Student: The target is a DUF3224 domain-containing protein from Glaciecola sp.

Target sequence: MNEFTITGWDESTHKEQDNIKLSHASVTQSYVGILEGAAEISYQMVYTDKTKASYIGTERFEGTIDGRVGSVMFVHRGTYANGKVTSNFEVVPDTGTGELKGILGKGKFASGESQSVSYTFDYDL

Starting nanobody, numbered sequentially along its chain: QVQLQESGGGLVQPGGSLRLSCAASGRDEKIKLAGWFRQAPGKGREFVASIALYSDDTDYTDSVKGRFTISRDNAKNTMYLQMNNLKPEDTATYYCARAWSEGWGGVPFLYAHWGQGTQVTVSS

Co-folded model of the target and the binder:
């Protein structure tokens, strides 16, 4: 199973006006499956009310991808609405290290009913 | 390290009441929200209610509004779910949980700490 679990989330509000809130979260998470390892993520989130948000993020993953050892950066774009989170992410070109040099790829995730989150990741090396 | 323990579940007839408690030990200063979820056999975990730890703002799933009340006692580090006018469809294992974010209260993956669950059965 391709899954991740959030292992840390430190969120602070930068500005809030007229029920519009800008927040930053420093996040850590752990991957199993095609990705195996850990990541640090920085999200910028705009909440339009308590039930809706849009966000972007940058992620540094370190570990293995299909057994290849290295690190890589992803950018994320996603939404929280109607009790669900959906996100797309892709490799930032030229950020792969070690056995991941030259990697390109894209992935997705959506929240489910579990603490762990399923993801997809399709890549070229 | 935070540990959560639910209590107060049991067997009750339709129309009856139960009060669930969730005692917490340990500290995580990044926790901003406490909540209750429930899981019936063969189903996923369903959001029931939440309370923001600094504002006491509450939120409820529609099917329990007017019947359930979430509250907390800061001195005892304990959260409660008062469940009135119970119905057979409320039968489930009830879990308390704590989350790092107020804004994502219905999404299980932002809940950092979970209890082991307490069974509530509503049957004639």
């Amino acid at each position: 199973m391709n899954e991740f679990t959030i292992t840390g989330w430190d969120e602070s509000t930068h500005k809030e006006q007229d029920n519009i809130k800008l927040s930053h979260a420093s996040v850590t998470q752990s991957y199993v499956g095609i990705l195996e390892g850990a990541a640090e993520i920085s999200y910028q989130m705009v909440y339009t009310d308590k039930t809706k948000a849009s966000y972007i993020g940058t992620e540094r993953f370190e570990g293995t991808i299909d057994g290849r050892v290295g690190s890589v950066m992803f950018v994320h774009r996603g939404t929280y609405a109607n009790g669900k989170v959906t996100s797309n992410f892709e490799v930032v070109p030229d950020t792969g290290t070690g056995e991941l040099k030259g990697i390109l790829g894209k992935g997705k995730f959506a929240s489910g009913e579990s603490q762990s989150v399923s993801y997809t990741f399709d890549y070229d090396l | 390290q935070v540990q959560l323990q639910e209590s107060g579940g049991g067997l009750v007839q339709p129309g009856g009441s139960l009060r669930l408690s969730c005692a917490a030990s340990g500290r995580d200063e990044k926790i901003k929200l406490a909540g209750w979820f429930r899981q019936a056999p063969g189903k996923g975990r369903e959001f029931v209610a939440s309370i923001a730890l600094y504002s006491d703002d509450t939120d409820y799933t529609d099917s329990v509004k007017g019947r359930f009340t979430i509250s907390r006692d800061n001195a005892k580090n304990t959260m409660y779910l008062q469940m009135n006018n119970l119905k057979p469809e409320d039968t489930a294992t009830y879990y308390c949980a704590r989350a790092w974010s107020e804004g994502w209260g219905g999404v299980p993956f932002l809940y950092a700490h979970w209890g082991q669950g307490t069974q509530v059965t509503v049957s004639s």

Tutor: Every structure and binding effect here is a computed prediction, and none is a measurement.

Student: Give me a call on K30R/S101H/W104I/Y111N in the binder: keep, cut or indifferent?

Tutor: Cut; predicted binding is far worse. In the parent sequence, CDR1's K30 rests against target D10. In CDR3, S101 hydrogen-bonds to target E11, Y111's backbone bonds to target Q115, and W104 nestles among target W9, M45, Y47, Y55, Y80 and V85. The candidate cannot be placed reliably on the target, so no single mutation can be blamed.

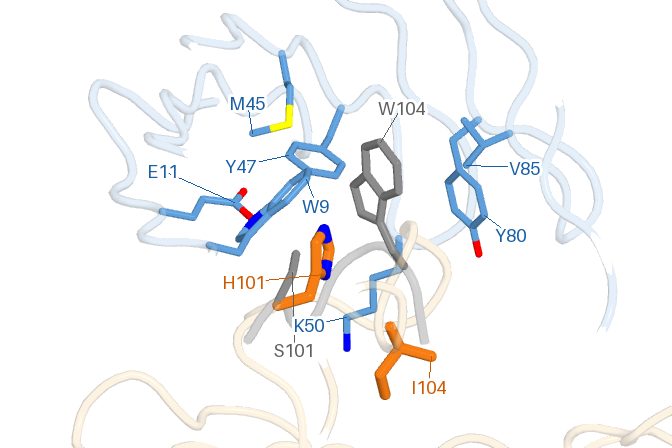
W104I and S101H laid onto the parent's pose near target W9, E11 and Y47, with old side chains gray, new ones orange and target residues blue. Only one of the repeated predictions is pictured each time, with dashes for its possible hydrogen bonds; some don't hold up in repeat predictions, and the text doesn't count them.

Student: Does the G105Y candidate retain less affinity than the parent sequence?

Tutor: No, it is predicted to hold more, and it becomes the parent sequence. This CDR3 glycine only grazes target Y80, whereas tyrosine lies against target K50. Binder D59 also gains a salt bridge to K50. The ring probably gives the lysine's long hydrocarbon stem a surface to rest on.

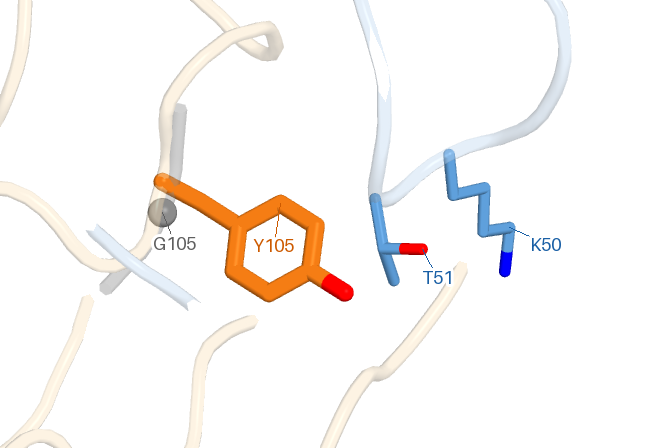
G105Y beside target K50 and T51.

Student: What verdict would you give W100L?

Tutor: Unfavourable; computed binding goes down. In CDR3, W100 spans the target strand from I6 to W9, while leucine covers only G8 and W9. Binder S101 gains a hydrogen bond, but K32, G44 and Y111 lose theirs to the target. The broad ring may help seat this parent.

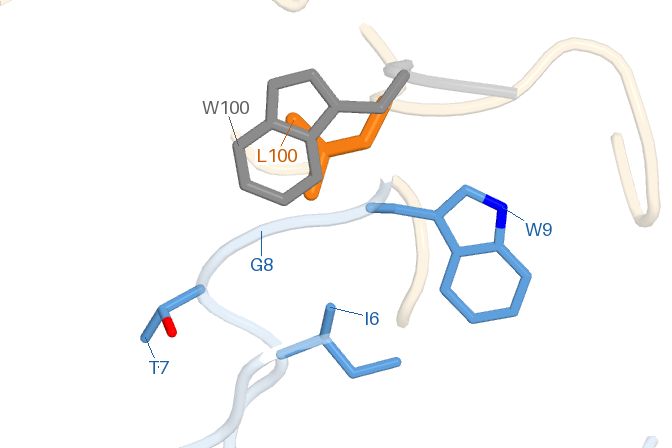
W100L along target I6, T7, G8 and W9.

Student: Would W104L tighten or loosen the grip?

Tutor: Neither, likely; the prediction is about level, so the parent stays. Leucine still meets target W9, M45 and Y80, but gives up Y55, V85 and Y47, including a hydrogen bond to Y47. A smaller hydrophobic side chain seems sufficient for this largely aromatic patch.

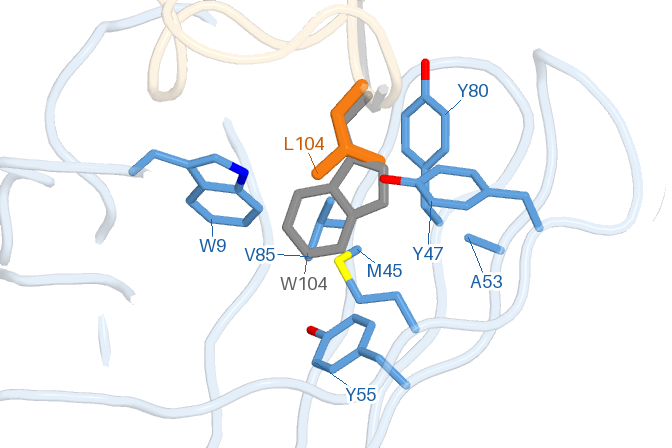
W104L among target W9, M45, Y47 and Y80.

Student: Characterise the effect of G106Q/F109A.

Tutor: Favourable: modelled binding improves, and both CDR3 mutations join the parent sequence. Where glycine hardly reached the target, Q106 contacts T51, Y80 and G83, hydrogen-bonding to the last two. Alanine surrenders F109's close fit against target I6, V85, S111, Q115 and V117, and binder G44 and W104 lose hydrogen bonds. The glutamine may outweigh those losses, but neither mutation is assessed alone.

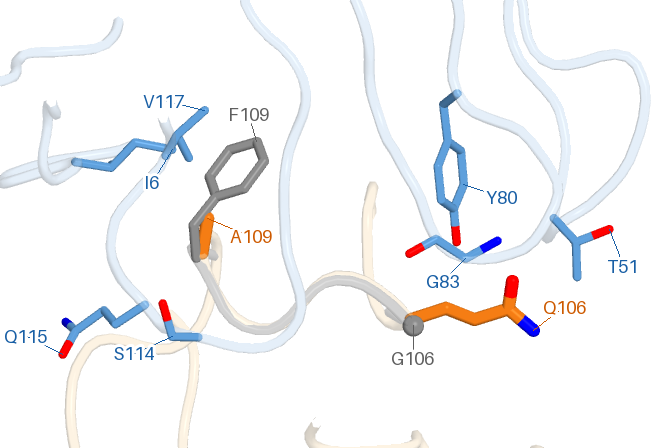
G106Q and F109A with target T51, Y80, G83, I6 and V117.

Student: Does P108I reduce how well the binder holds on?

Tutor: Yes, the predicted hold is reduced. This CDR3 proline sits against the target loop at E113 and S114, and isoleucine adds Q115. Binder K30 even gains a salt bridge to target D10. However, binder Y105 leaves target K50, and Q106 loses target T51 and its backbone bond to Y80. Proline's rigidity may keep those neighbours in position.

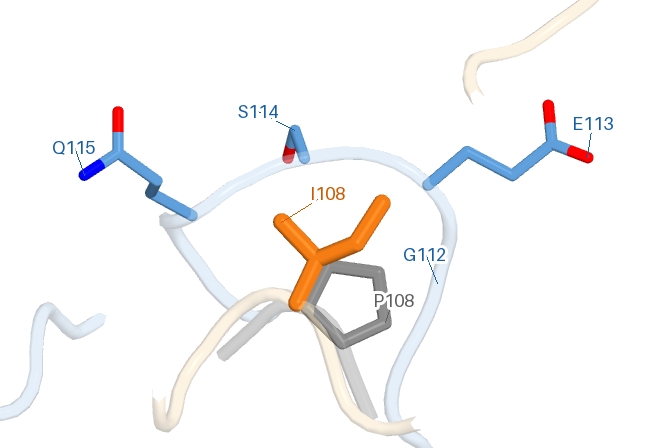
P108I beside target E113, S114 and Q115.

Student: Keep or cut D57L/W104P/V107Y/Y111N?

Tutor: Cut; binding is expected to be much worse. Position 57, in CDR2, has no lasting target contact either way. In CDR3, P104 keeps only W9 and Y80 of tryptophan's target partners, Y107 trades target K84 for G112, and N111 loses the backbone bond to target Q115. Poorer filling of the aromatic patch is one plausible cause among several.

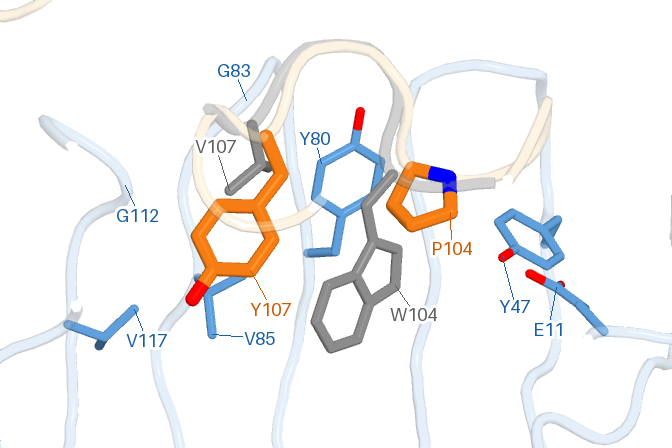
W104P and V107Y near target Y47, Y80, V85 and G112.

Student: Does Y105V leave less affinity than the parent has?

Tutor: Yes, less is predicted. Valine merely brushes target Y80 and misses K50. Binder D59 loses its salt bridge to that lysine, and binder Q106 loses target T51 and its bond to G83. Being hydrophobic is apparently not enough here; tyrosine's reach seems to matter.

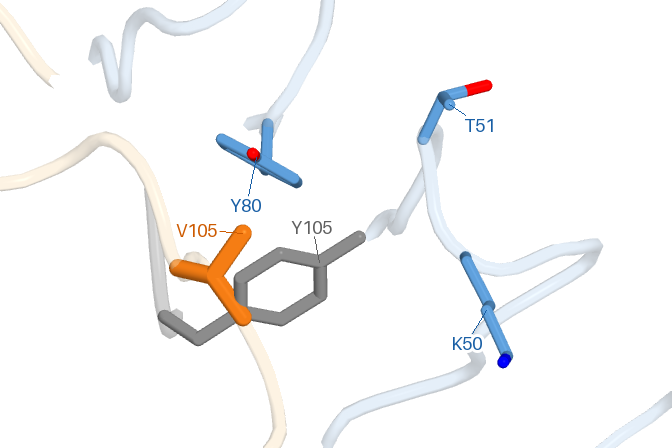
Y105V near target K50, T51 and Y80.

Student: What is your verdict on Y105H/P108A/Y111N/A112F?

Tutor: Unfavourable; computed binding falls sharply. With these CDR3 mutations the binder shifts on the target. H105 leaves target K50 for W9, M45, Y47 and Y80, while binder W104 loses W9 and M45. A108 only skims the target loop around E113, and neither N111 nor F112 finds a steady partner. Histidine's new contacts seem to replace existing ones more than add to them.

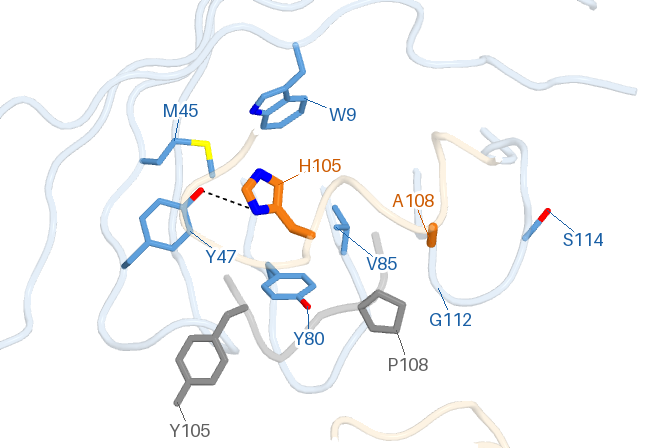
Y105H and P108A near target W9, Y47, Y80 and S114, with the old binder laid onto the new pose.

Student: Would K30R/W100L/G103E/W104L tighten or loosen the grip?

Tutor: Tighten it, by the prediction, so this becomes the parent sequence. Binder K30 had no stable partner, but R30 hydrogen-bonds to the backbone of target T7. L100 keeps target I6 and T7, and L104 keeps target W9, Y47 and Y80. In CDR3, E103 presses against target Y47 and E11, which glycine scarcely reached, despite sharing E11's charge.

Binder K32 gains a bond to target W9's backbone and a salt bridge to D10, and framework R45 bonds to target E113, though S101 and Q106 lose hydrogen bonds. Alone, in an earlier parent, W100L hurt and W104L was neutral, so context probably matters and the credit belongs to the set.

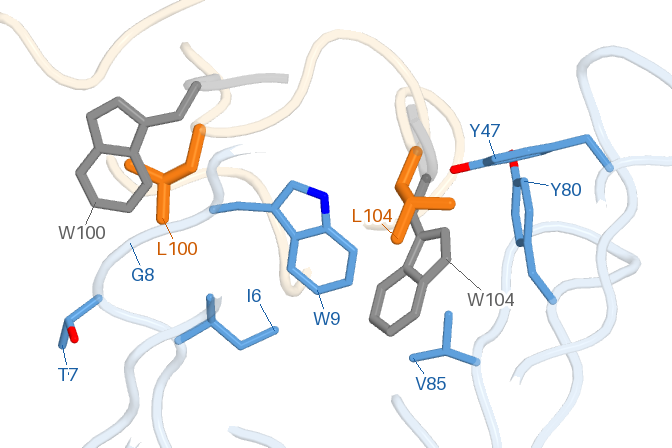
W100L and W104L with target I6, T7, W9, Y47 and Y80.

Student: How would you characterise L104P/Y105P?

Tutor: Unfavourable: modelled binding suffers badly. P104 keeps target Y80 but loses W9 and Y47, and P105 lets go of target K50. New polar contacts, including binder E103's salt bridge to target K21, do not compensate. Consecutive prolines probably constrain the loop while removing useful side chains.

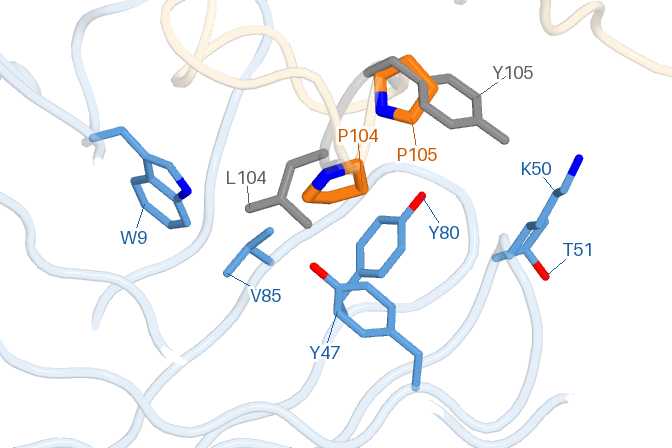
L104P and Y105P near target W9, Y47, K50 and Y80.

Student: Does R30P/D59N/S101Q/E103D weaken the hold?

Tutor: Yes, the predicted hold is greatly reduced. N59, in CDR2, gains a hydrogen bond to target K50, Q101 keeps serine's contact with target W9, and D103 adds a salt bridge to target K21. But P30 loses the bond to target T7, binder K32 releases target W9 and D10, and binder R45 loses its bond to E113. Detaching CDR1 may be the main cost, though the mutations come together.

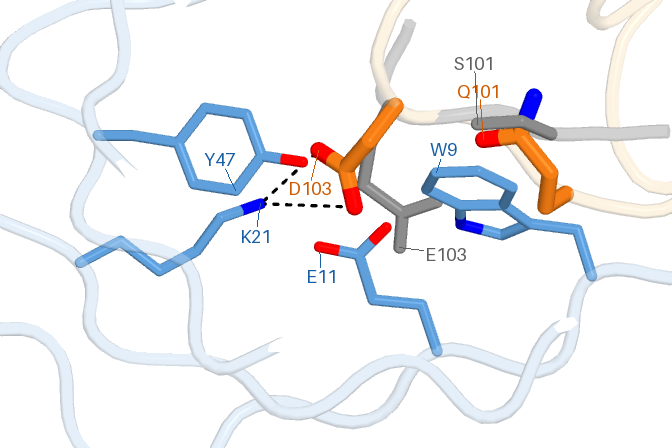
E103D and S101Q near target W9, E11, K21 and Y47.

Student: Your call on S101N/Y105D/L110I/Y111R: keep, cut or indifferent?

Tutor: Cut; expected binding is far poorer. In the parent's CDR3, S101 touches target W9, Y105 leans on K50, L110 meets I6 and W9, and Y111 just grazes Q115. No trustworthy arrangement emerges for the candidate, so its contacts cannot explain the drop.

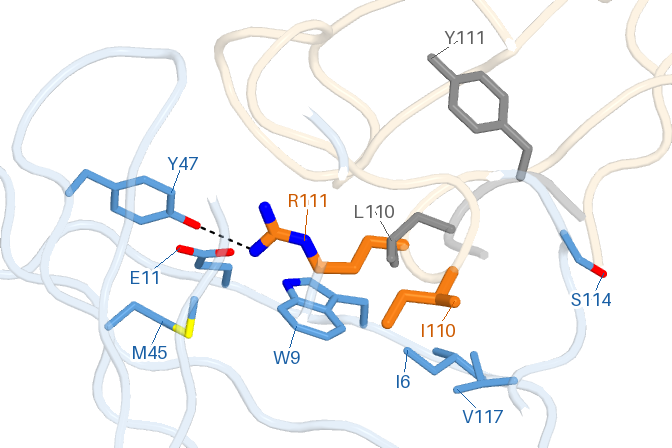
L110I and Y111R near target I6, W9 and S114.

Student: Does L100I/E103D retain less affinity?

Tutor: No, it is predicted to retain about the same, and the parent stands. I100 keeps target I6 and exchanges T7 for G8 and W9. D103 stays near target E11 and trades contact with Y47 for a salt bridge to K21. These conservative swaps seem tolerated, unless their effects cancel.

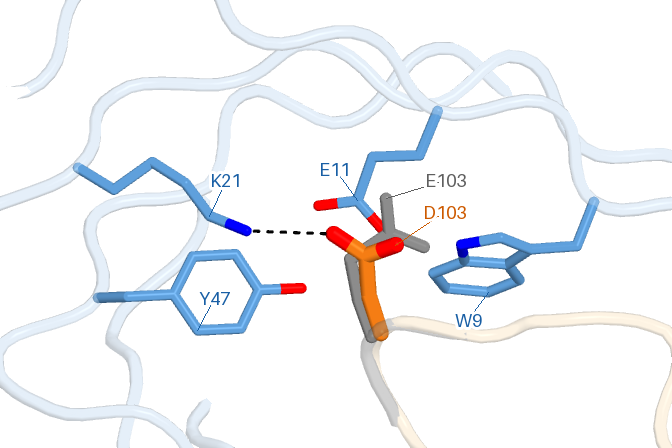
E103D among target E11, K21 and Y47.

Student: What verdict does L100S/E103R get?

Tutor: Unfavourable; computed binding goes down steeply. S100 touches target W9 but abandons I6 and T7. R103 escapes the like charge of target E11 and pairs with E16, yet approaches the positive K21. Binder R30 and K32 lose their links to target T7, W9 and D10, although K32 finds E11's backbone. Serine may be too small and polar for that strand, and arginine may just exchange one repulsion for another.

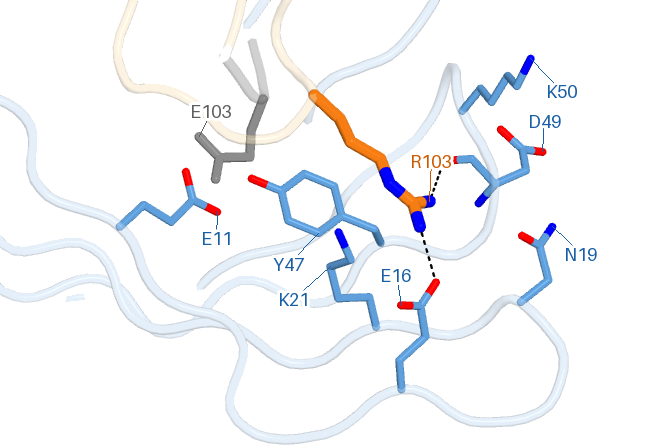
E103R among target E11, E16, K21, Y47 and D49.

Student: Would V107E make the grip tighter or looser?

Tutor: Looser, in the prediction. This CDR3 valine fits against target Y80, K84 and V85. Glutamate keeps Y80 and V85 and hydrogen-bonds to target S111, but loses K84, while binder R45 no longer rests against target E113. Even with binder Q106 regaining hydrogen bonds, a charge beside this hydrophobic surface probably costs more than it returns.

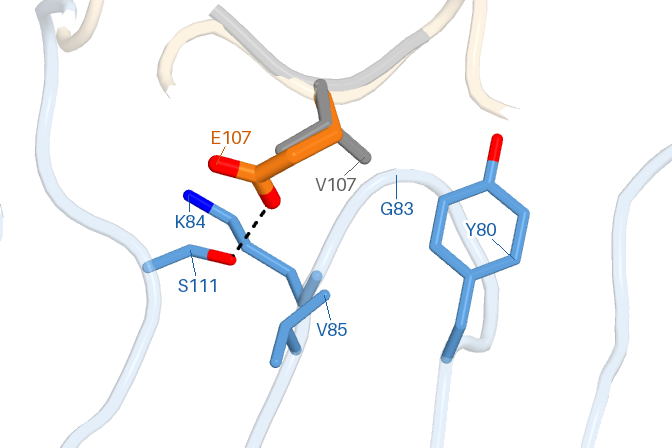
V107E beside target Y80, K84, V85 and S111.

Student: Characterise the effect of D59N/L104D.

Tutor: Unfavourable: predicted binding suffers heavily. N59 gains a hydrogen bond to target K50, where aspartate had no steady contact. D104 bonds to target Y47 but loses leucine's W9 and Y80 contacts and sits near the negative E11. A charge in the aromatic patch is the likelier culprit, although D59N is never assessed alone.

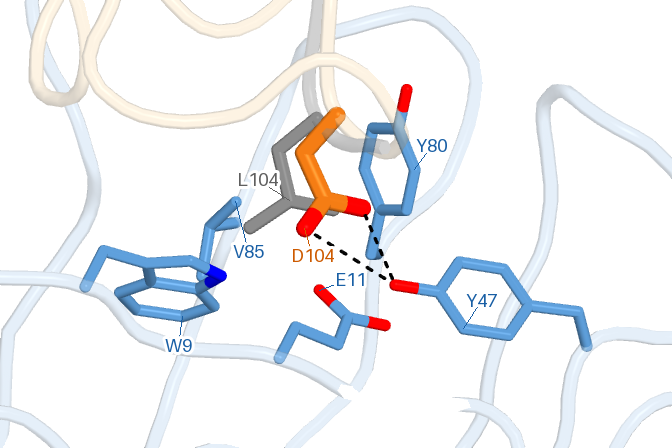
L104D among target W9, E11, Y47 and Y80.

Student: Which design comes out best overall?

Tutor: The one carrying K30R/W100L/G103E/W104L/G105Y/G106Q/F109A. It is predicted to bind far better than the start, with a confidently modelled interface.

Final sequence: QVQLQESGGGLVQPGGSLRLSCAASGRDERIKLAGWFRQAPGKGREFVASIALYSDDTDYTDSVKGRFTISRDNAKNTMYLQMNNLKPEDTATYYCARALSEELYQVPALYAHWGQGTQVTVSS

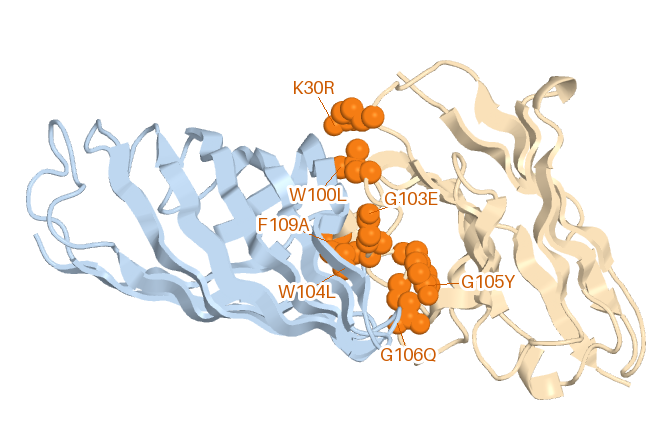
The whole final complex, with the target pale blue, the binder pale orange and side chains that differ from the start as orange spheres.

Student: What does this target want from a binder?

Tutor: The predictions favor a CDR3 that covers target W9, Y47 and Y80 with leucine or tryptophan at binder 104. Around it, they favor tyrosine at 105 against target K50, valine at 107 against Y80 and V85, and proline at 108 beside E113 and S114. Hydrophobic side chains at binder 100 and 110 cover the target strand from I6 to W9, with the best size at 100 apparently depending on context.

Polar contacts complete the modelled interface: binder R30 and K32 reach target T7, W9 and D10, and framework R45 reaches E113. Glutamine at binder 106 and an acidic residue at 103 are also favored, though only as parts of combined mutations.

The predictions argue against glutamate at binder 107, valine at 105 and isoleucine at 108 and, from combined mutations, against proline or aspartate at 104 and serine at 100. They seldom reward a new hydrogen bond or salt bridge that comes at the expense of hydrophobic contact.